The target is a HIT domain-containing protein from Chloroflexota.

Target sequence: METMWAPWRSSYVTNIASKEEGKTKRGCVFCSALEAENDLDRFIIHRSENAFVILNLYPYNNGHMLVIPNQHVSTLDELDRSVLHELMDLVVKAQHVLLQTYSPQGINVGLNMGSAAGAGIDQHLHFHVLPRWSADSNFMTTVGKTRVIPESLDESWRKIRENWDKS

Starting minibinder sequence: GYDSLSDFDKYFFKNMKSILRYYLASGGVISEEEFIDFLKEIFEDQKEYMESSNADAFNDILATGDLDAIKDYLNDILQ

Computed backbone of the complex, before any changes:
């Protein structure tokens, strides 16, 4: 398992905010995204009662979604059981939408708790849901050398959101 | 202009503009310095796939540390 095919590491998703600022609700990019008036501006795919889904910001992570509780909490046991169920329902839906959108050979689902699991935002829980292909390292390593251009973030957002709304 | 960009350069600069839109919508949660460092990280990962003249020009714009200059460059090259 090399760094190239573990794109949920914090260097891909959470490097954009300082660690000190991410420790408080005021400095948290996830709390800030929840307050957005325009979903495209923060790549929000879906909002539910106590959680939301966003697209990972790093530009060549095709379809990498984050499933995030509205609450600024760092451990699973800080969440009510009903919110945990809501989060898992969203993870299941995200997986379904990825299958419809990208026809991947596999899906990774993961959660990092604590700073030792990665850098970035360790004070606000987020589940990673991302598609995988057995040859995705070939696709990623040859993207600039082939006629196939990677999908843009805006294109990924539109496609995923459309399939989310349909299902 | 936009039409003279390679397909990869179009993809790259569109994403830089989308990420800039994200930053501007963040309401000050992310500092300008941290944001520009993030753009540099993405650029370093992708510059080998770019036309060298466009990569060199964007590297110079990023090196200014001037977000308004970066914004103006992206708007101009995608025009």
């Amino acid at each position: 398992m090399e760094t190239m095919w573990a794109p949920w590491r914090s260097s891909y998703v959470t490097n954009i905010a300082s660690k000190e600022e991410g420790k408080t609700k005021r400095g948290c990019v996830f709390c800030s995204a929840l307050e957005a008036e325009n979903d495209l501006d923060r790549f929000i795919i879906h909002r539910s009662e106590n959680a939301f889904v966003i697209l990972n910001l790093y530009p060549y992570n095709n379809g990498h979604m984050l499933v995030i509780p509205n609450q600024h909490v760092s451990t699973l046991d800080e969440l009510d059981r009903s919110v945990l169920h809501e989060l898992m329902d969203l993870v299941v839906k995200a997986q379904h939408v990825l299958l419809q959108t990208y026809s991947p050979q596999g899906i990774n689902v993961g959660l990092n708790m604590g700073s030792a699991a990665g850098a970035g935002i360790d004070q606000h829980l987020h589940f990673h849901v991302l598609p995988r292909w057995s040859a995705d390292s070939n696709f990623m390593t040859t993207v600039g050398k082939t006629r196939v251009i990677p999908e843009s973030l805006d294109e990924s957002w539109r496609k995923i959101r459309e399939n989310w709304d349909k299902s | 202009g936009y039409d003279s960009l390679s397909d990869f350069d179009k993809y790259f600069f569109k994403n830089m503009k989308s990420i800039l839109r994200y930053y501007l919508a963040s309401g000050g949660v992310i500092s300008e310095e941290e944001f520009i460092d993030f753009l540099k990280e993405i650029f370093e990962d992708q510059k080998e796939y770019m036309e060298s003249s466009n990569a060199d020009a964007f590297n110079d714009i990023l090196a200014t540390g001037d977000l308004d200059a970066i914004k103006d460059y992206l708007n101009d090259i995608l025009q």

All structures and binding outcomes described here are computed predictions, not measurements.

In silico, the binder edits R21→M and F38→W should sharply lower affinity relative to the starting design, which remains the incumbent. R21, in helix 1, forms salt bridges with target D41 and D154, while F38, in helix 2, rests against target I16, L57 and Y58. The variant has no reliable pose. Methionine cannot pair with the acids and tryptophan may crowd the hydrophobic patch, so either edit could be responsible.

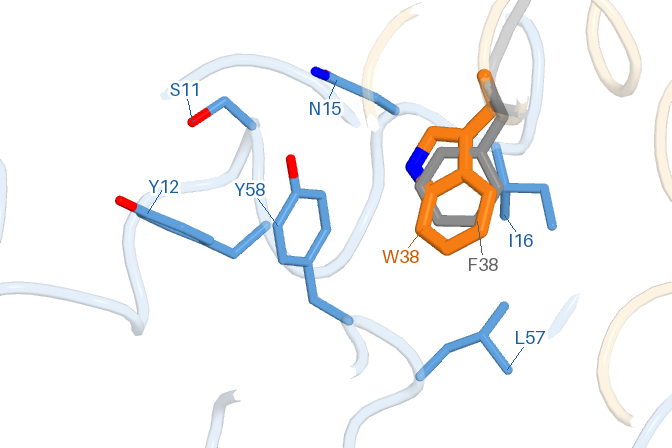
F38→W, overlaid on the incumbent's pose near target I16, L57 and Y58, with the old side chain gray, the new one orange and target residues blue. In every panel, a dashed line is a polar contact in that particular model; the text goes by what most predictions agree on, which may be fewer bonds.

A25→Y and Y49→D in the binder greatly weaken predicted binding and are dropped. A25, in helix 1, sits against target D41 and hydrogen-bonds through its backbone to target R42. Y49, in helix 2, only grazes target M140, T141 and G144. No dependable complex emerges, possibly because a tyrosine ring cannot fit where the backbone approaches the target so closely.

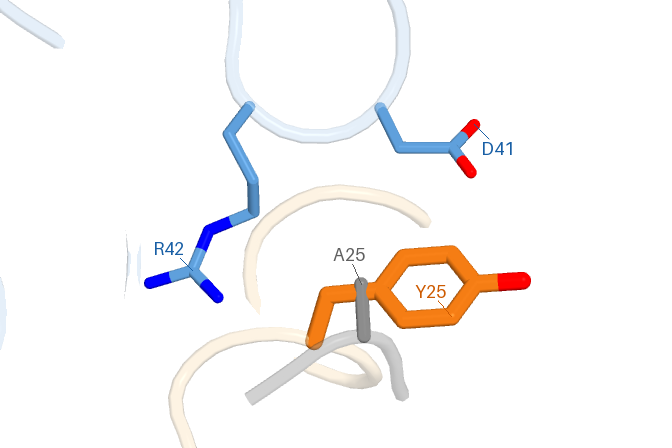
A25→Y beside target D41 and R42.

For this binder, N15→A with A25→D is predicted to hinder binding severely, and the incumbent stands. N15, in helix 1, nestles among target P59, S152 and L153 and hydrogen-bonds to the L153 backbone. The variant's placement is uncertain. Alanine lacks the amide for that bond, and aspartate at 25 would bring a negative charge next to target D41.

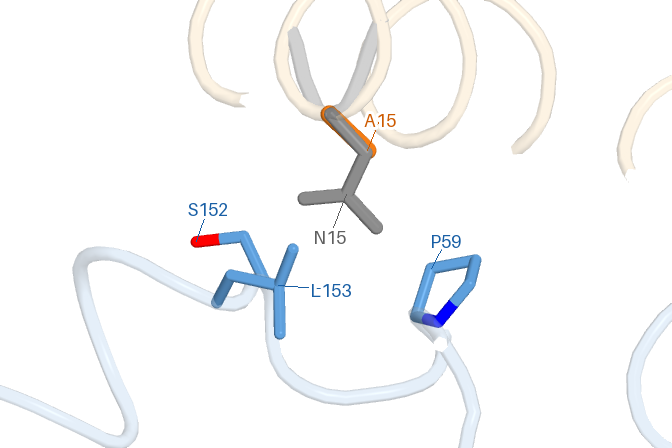
N15→A, overlaid on the incumbent's pose near target P59, S152 and L153.

In the modelling, R21→H with V29→Q appears to compromise binding badly, and neither edit is kept. Binder V29, in the loop after helix 1, contacts target G27, V29 and S32. The variant does not dock convincingly. Histidine is short and mostly uncharged, probably a poor substitute for arginine between target D41 and D154, and glutamine makes a compact nonpolar contact polar.

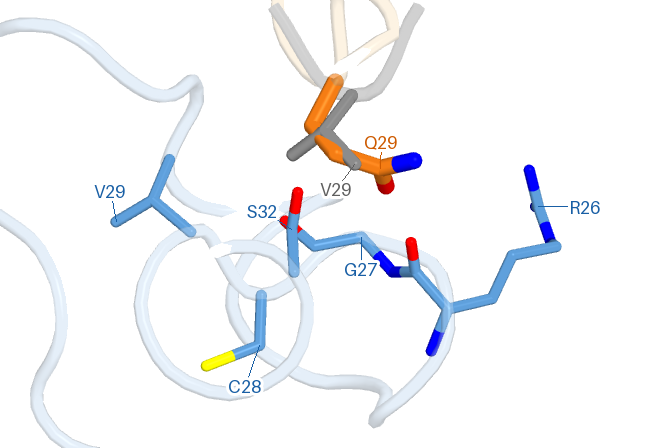
Binder V29→Q, overlaid on the incumbent's pose near target G27, V29 and S32.

In silico, Y22→M and A25→P should reduce affinity substantially, so the incumbent is retained. Y22, in helix 1, lies against target I16, R42 and L57 and hydrogen-bonds to R42. No trustworthy pose remains. Methionine gives up both ring and hydroxyl, while proline may distort the helix where its backbone meets R42.

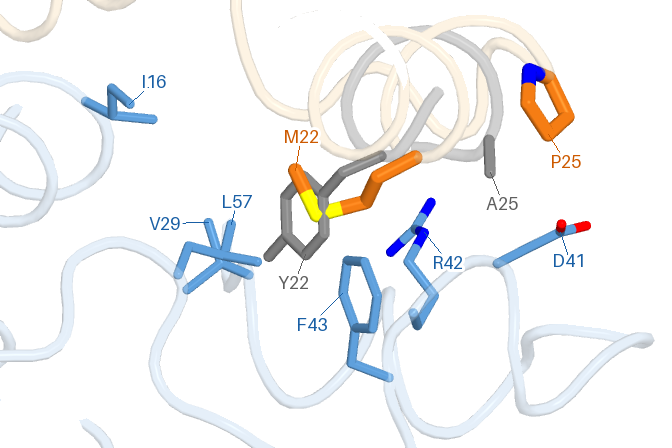
Y22→M and A25→P near target I16, D41, R42 and L57.

F35→V and Q46→L, both in helix 2, strengthen predicted binding, and this variant becomes the incumbent. Position 35 has no persistent target contact with either residue. Q46 only brushes target P59, whereas L46 settles against target Y60 and M140, aromatic and nonpolar partners that suit leucine. Elsewhere, binder K14 gains target S152, binder E34 trades target S18 for K19, and binder Y22 loses target I16. The leucine contact is a plausible source of the gain, though an indirect effect of V35 cannot be excluded.

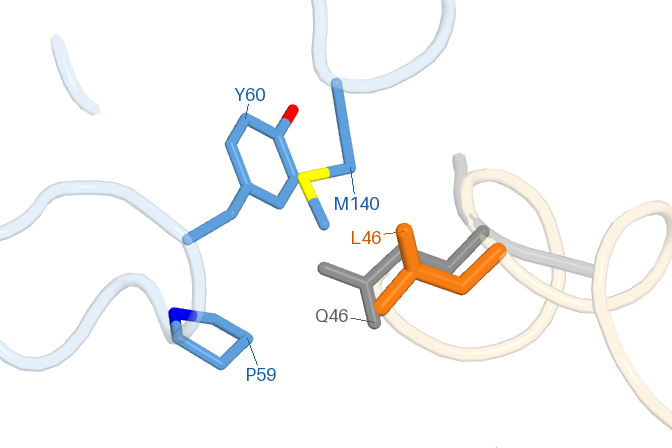
Q46→L beside target P59, Y60 and M140.

For this binder, K14→E with Y49→D is expected to hinder binding, and the pair is discarded. In the incumbent, K14 of helix 1 leans on target S152 and Y49 on target G144. E14 merely skims S152, D49 merely skims target M140, and binder E34 loses target K19. The shorter, acidic side chains appear to give up peripheral packing without replacing it.

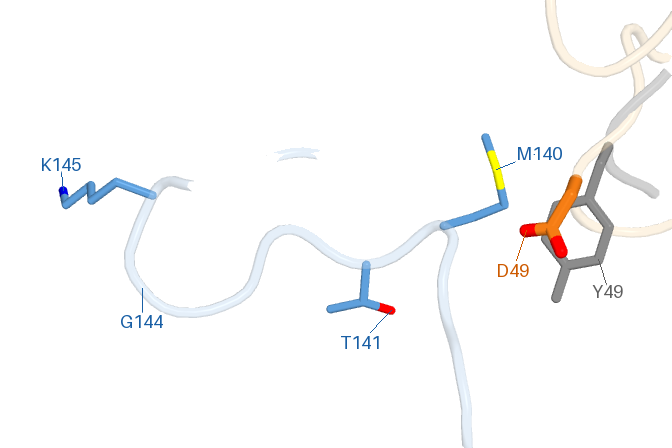
Y49→D near target M140, T141, G144 and K145.

In the modelling, F8→L with V29→I appears to compromise binding, leaving the incumbent in place. F8, early in helix 1, touches target I149, whereas L8 holds no steady contact. Binder I29 meets the same target residues as valine did, G27, V29 and S32. The lost reach of the aromatic ring is the more visible explanation, although the edits are not separated.

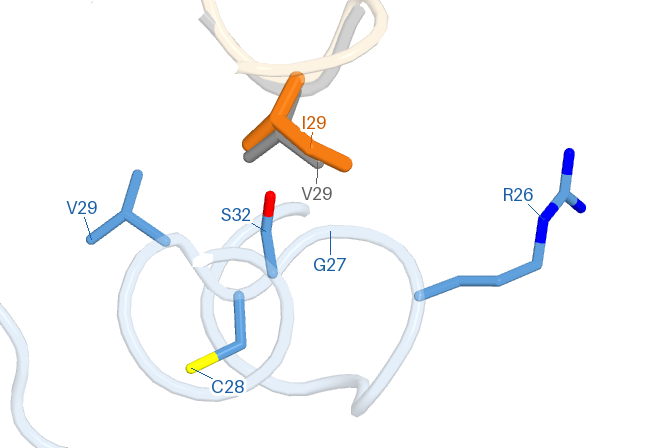
Binder V29→I near target G27, V29 and S32.

In silico, R21→H and F38→Y should lower affinity steeply and are not carried forward. The incumbent's R21 still bridges target D41 and D154, and F38 now lies against target S11, Y12 and L57. The variant cannot be placed with confidence. Since histidine at 21 also appears in an earlier poor variant, this says little about whether the site around F38 can accept a hydroxyl.

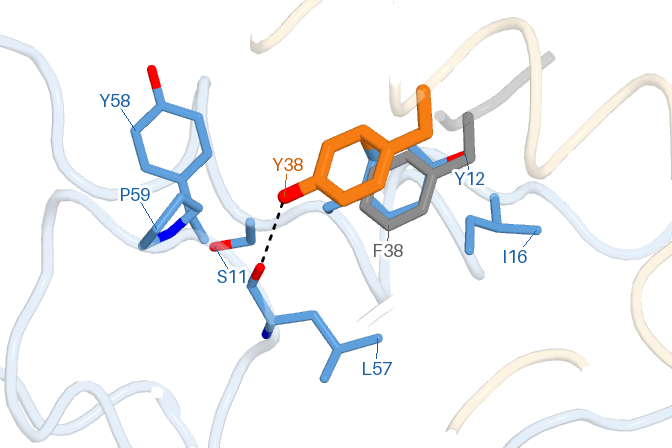
F38→Y near target S11, Y12, L57 and Y58.

A25→I and D45→A in the binder markedly weaken predicted binding, and both are set aside. A25 fits closely against target D41 and R42, and D45, in helix 2, hydrogen-bonds to target Y58. No settled pose results. Alanine cannot make the Y58 bond, and branched isoleucine may push helix 1 away from R42.

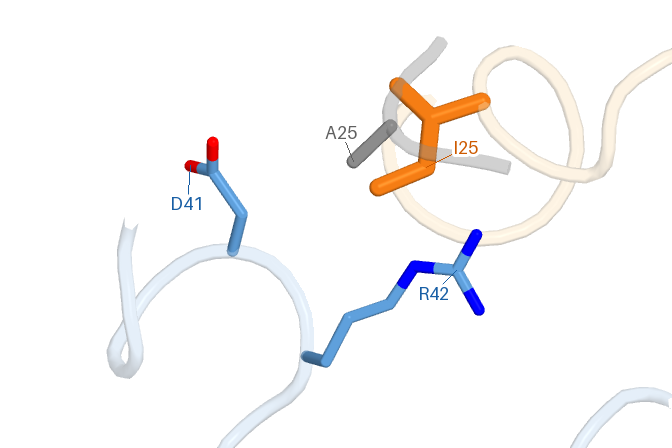
A25→I beside target D41 and R42.

For this binder, I19→F with R21→K is predicted to hinder binding heavily, so the incumbent is unchanged. I19, in helix 1, makes only glancing contact with target L57 and L153. The variant finds no reliable binding mode. Lysine keeps the charge but lacks the broad guanidinium group that may be needed to span target D41 and D154. Alternatively, phenylalanine may be too large for position 19.

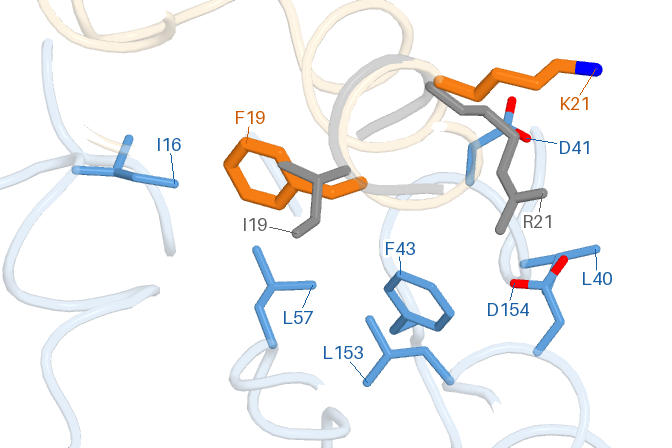
R21→K and I19→F, overlaid on the incumbent's pose near target D41, L57, L153 and D154.

In the modelling, V29→A with E34→S appears to compromise binding severely and is rejected. Binder V29 covers target G27, V29 and S32, and E34, in helix 2, reaches target I16 and K19. The pose becomes uncertain. Both edits shorten side chains, which may strip too much contact from this end of the interface.

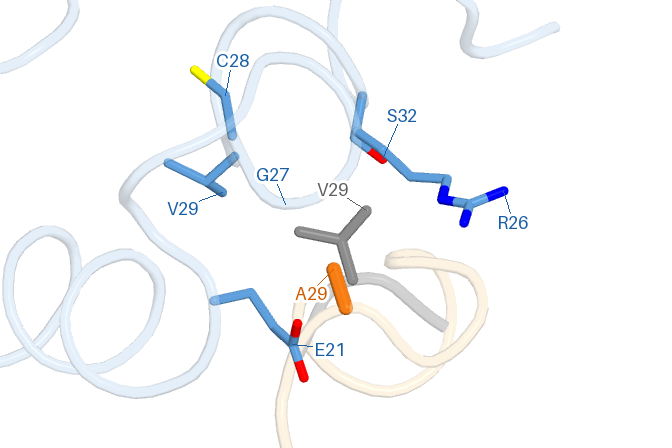
Binder V29→A near target G27, V29 and S32.

In silico, Y11→V and S52→Q should raise affinity greatly, and this variant takes over as the incumbent. Y11, in helix 1, hydrogen-bonds to the backbone of target P59 and Y60 and also touches target I149, P150, E151 and S152. V11 keeps only the contacts with P150, E151 and S152. Position 52, in helix 3, has no lasting target contact before or after. Binder R21 gains a hydrogen bond to the target L40 backbone, while binder E34 loses target K19. The contacts do not readily explain so large a gain. A smaller residue at 11 may let helix 1 seat better, but Q52 could also contribute.

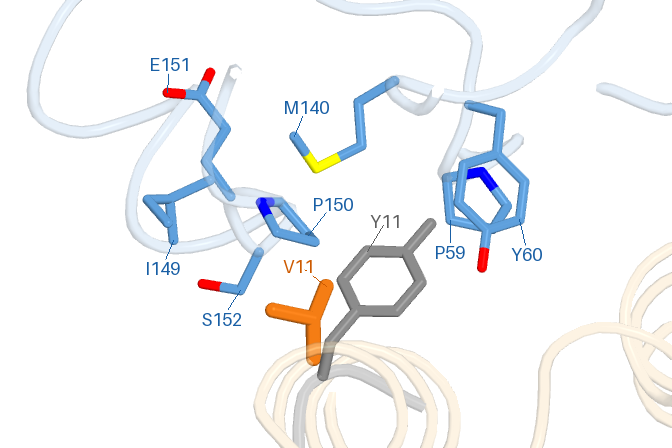
Y11→V near target P59, Y60, P150, E151 and S152.

I19→A and F38→Q in the binder weaken predicted binding considerably and are not adopted. I19 lightly touches target L57 and L153, and A19 contacts L57 alone. F38 spans target S11, I16, L57 and Y58, of which Q38 retains only I16. The pose shifts: binder Y23 moves onto target I16 and L57, and binder S26 bonds to target S32, while binder V11 and N15 leave target S152 and binder Y22 leaves target V29. Removing hydrophobic bulk from both helices probably lets the binder slide.

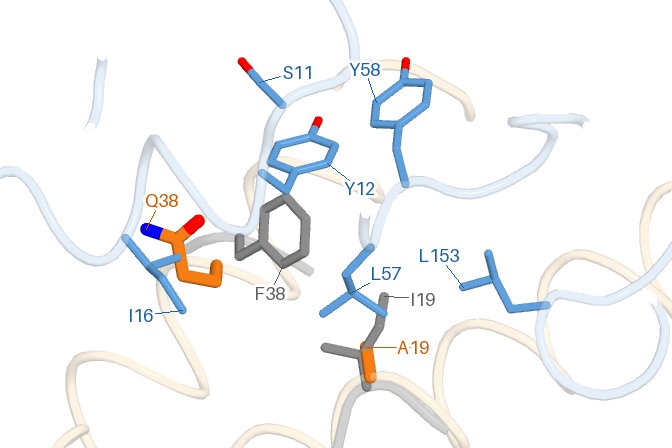
F38→Q and I19→A near target I16, L57, Y58 and L153.

For this binder, K14→E with Y49→D, now made on the incumbent carrying V11 and Q52, is predicted to be roughly binding-neutral and is not kept. E14 again loosens the contact with target S152, and binder F38 loses target S11. Here, however, Y49 has no steady contact to surrender, and D49 just brushes target V143. The pair's earlier cost may therefore have depended on contacts this incumbent lacks, such as that between Y49 and target G144.

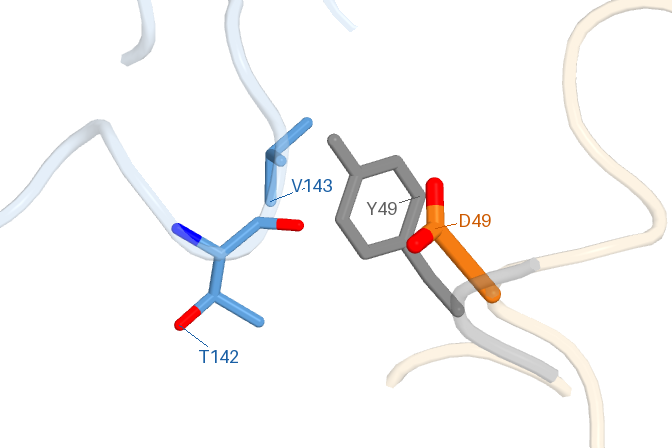
Y49→D near target T142 and V143.

In the modelling, V11→Y with Y22→W appears to compromise binding sharply, and the incumbent holds. V11 rests on target P150, E151 and S152, while Y22 fits among target V13, V29, R42 and L57 and hydrogen-bonds to R42. No credible pose is obtained. Tyrosine at 11 is compatible with docking in earlier designs, which casts suspicion on the bulkier, hydroxyl-free tryptophan, though the reversion may add to the loss.

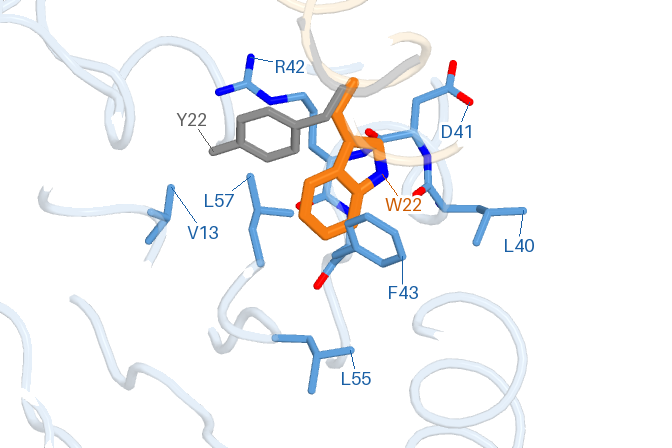
Y22→W, overlaid on the incumbent's pose near target V13, R42 and L57.

In silico, S26→T and E41→D should leave affinity about the same, and neither is retained. At the end of helix 1, serine and threonine alike graze target S32 and R42. In helix 2, binder E41 skims target S11, and its replacement skims target Y12. Binder D45 gains a hydrogen bond to Y12, while binder A25 loses its backbone bond to R42, binder S18 loses target F43 and binder F38 loses target S11. Both edits are conservative and peripheral, consistent with the small net effect.

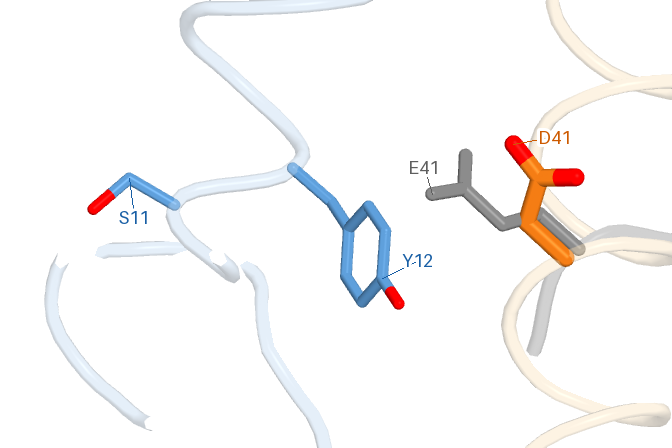
Binder E41→D near target S11 and Y12.

The best design overall carries Y11→V, F35→V, Q46→L and S52→Q. It has a confidently modelled interface and is predicted to bind far better than the starting design.

Final sequence: GYDSLSDFDKVFFKNMKSILRYYLASGGVISEEEVIDFLKEIFEDLKEYMEQSNADAFNDILATGDLDAIKDYLNDILQ

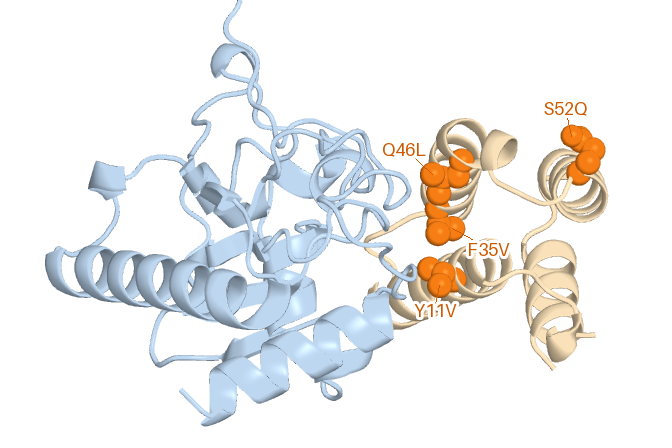
The final complex, with the target pale blue, the binder pale orange and side chains that differ from the start as orange spheres.

The predictions favor a binder whose first helix supplies specific polar contacts. R21 pairs with target D41 and D154, and every variant replacing it fares much worse, even with lysine. Binder N15 bonds to the target L153 backbone, binder S18 to target D154, and binder Y22 to target R42. Position 25 appears to need a small residue such as alanine, which lets its backbone approach R42.

Nonpolar packing completes the interface. The favored residues are phenylalanine at 38 against target I16, L57 and Y58, isoleucine at 42 against target Y58 and P59, and leucine at 46 against target Y60, with binder D45 nearby hydrogen-bonding to Y58. Compact valines suit position 11, beside target P150 to S152, and loop position 29, while phenylalanine is preferred at 8.

The changes to avoid are loss of R21, bulky, acidic or proline residues at 25, replacement of Y22 or F38, and trimming of the side chains at 15, 29, 34 and 45. Positions 26 and 41 seem to tolerate conservative edits, and 14 and 49 tolerate acids in one background only. Because all edits come in pairs, these preferences are inferences, best supported at positions 21, 25 and 38, where several different replacements point the same way.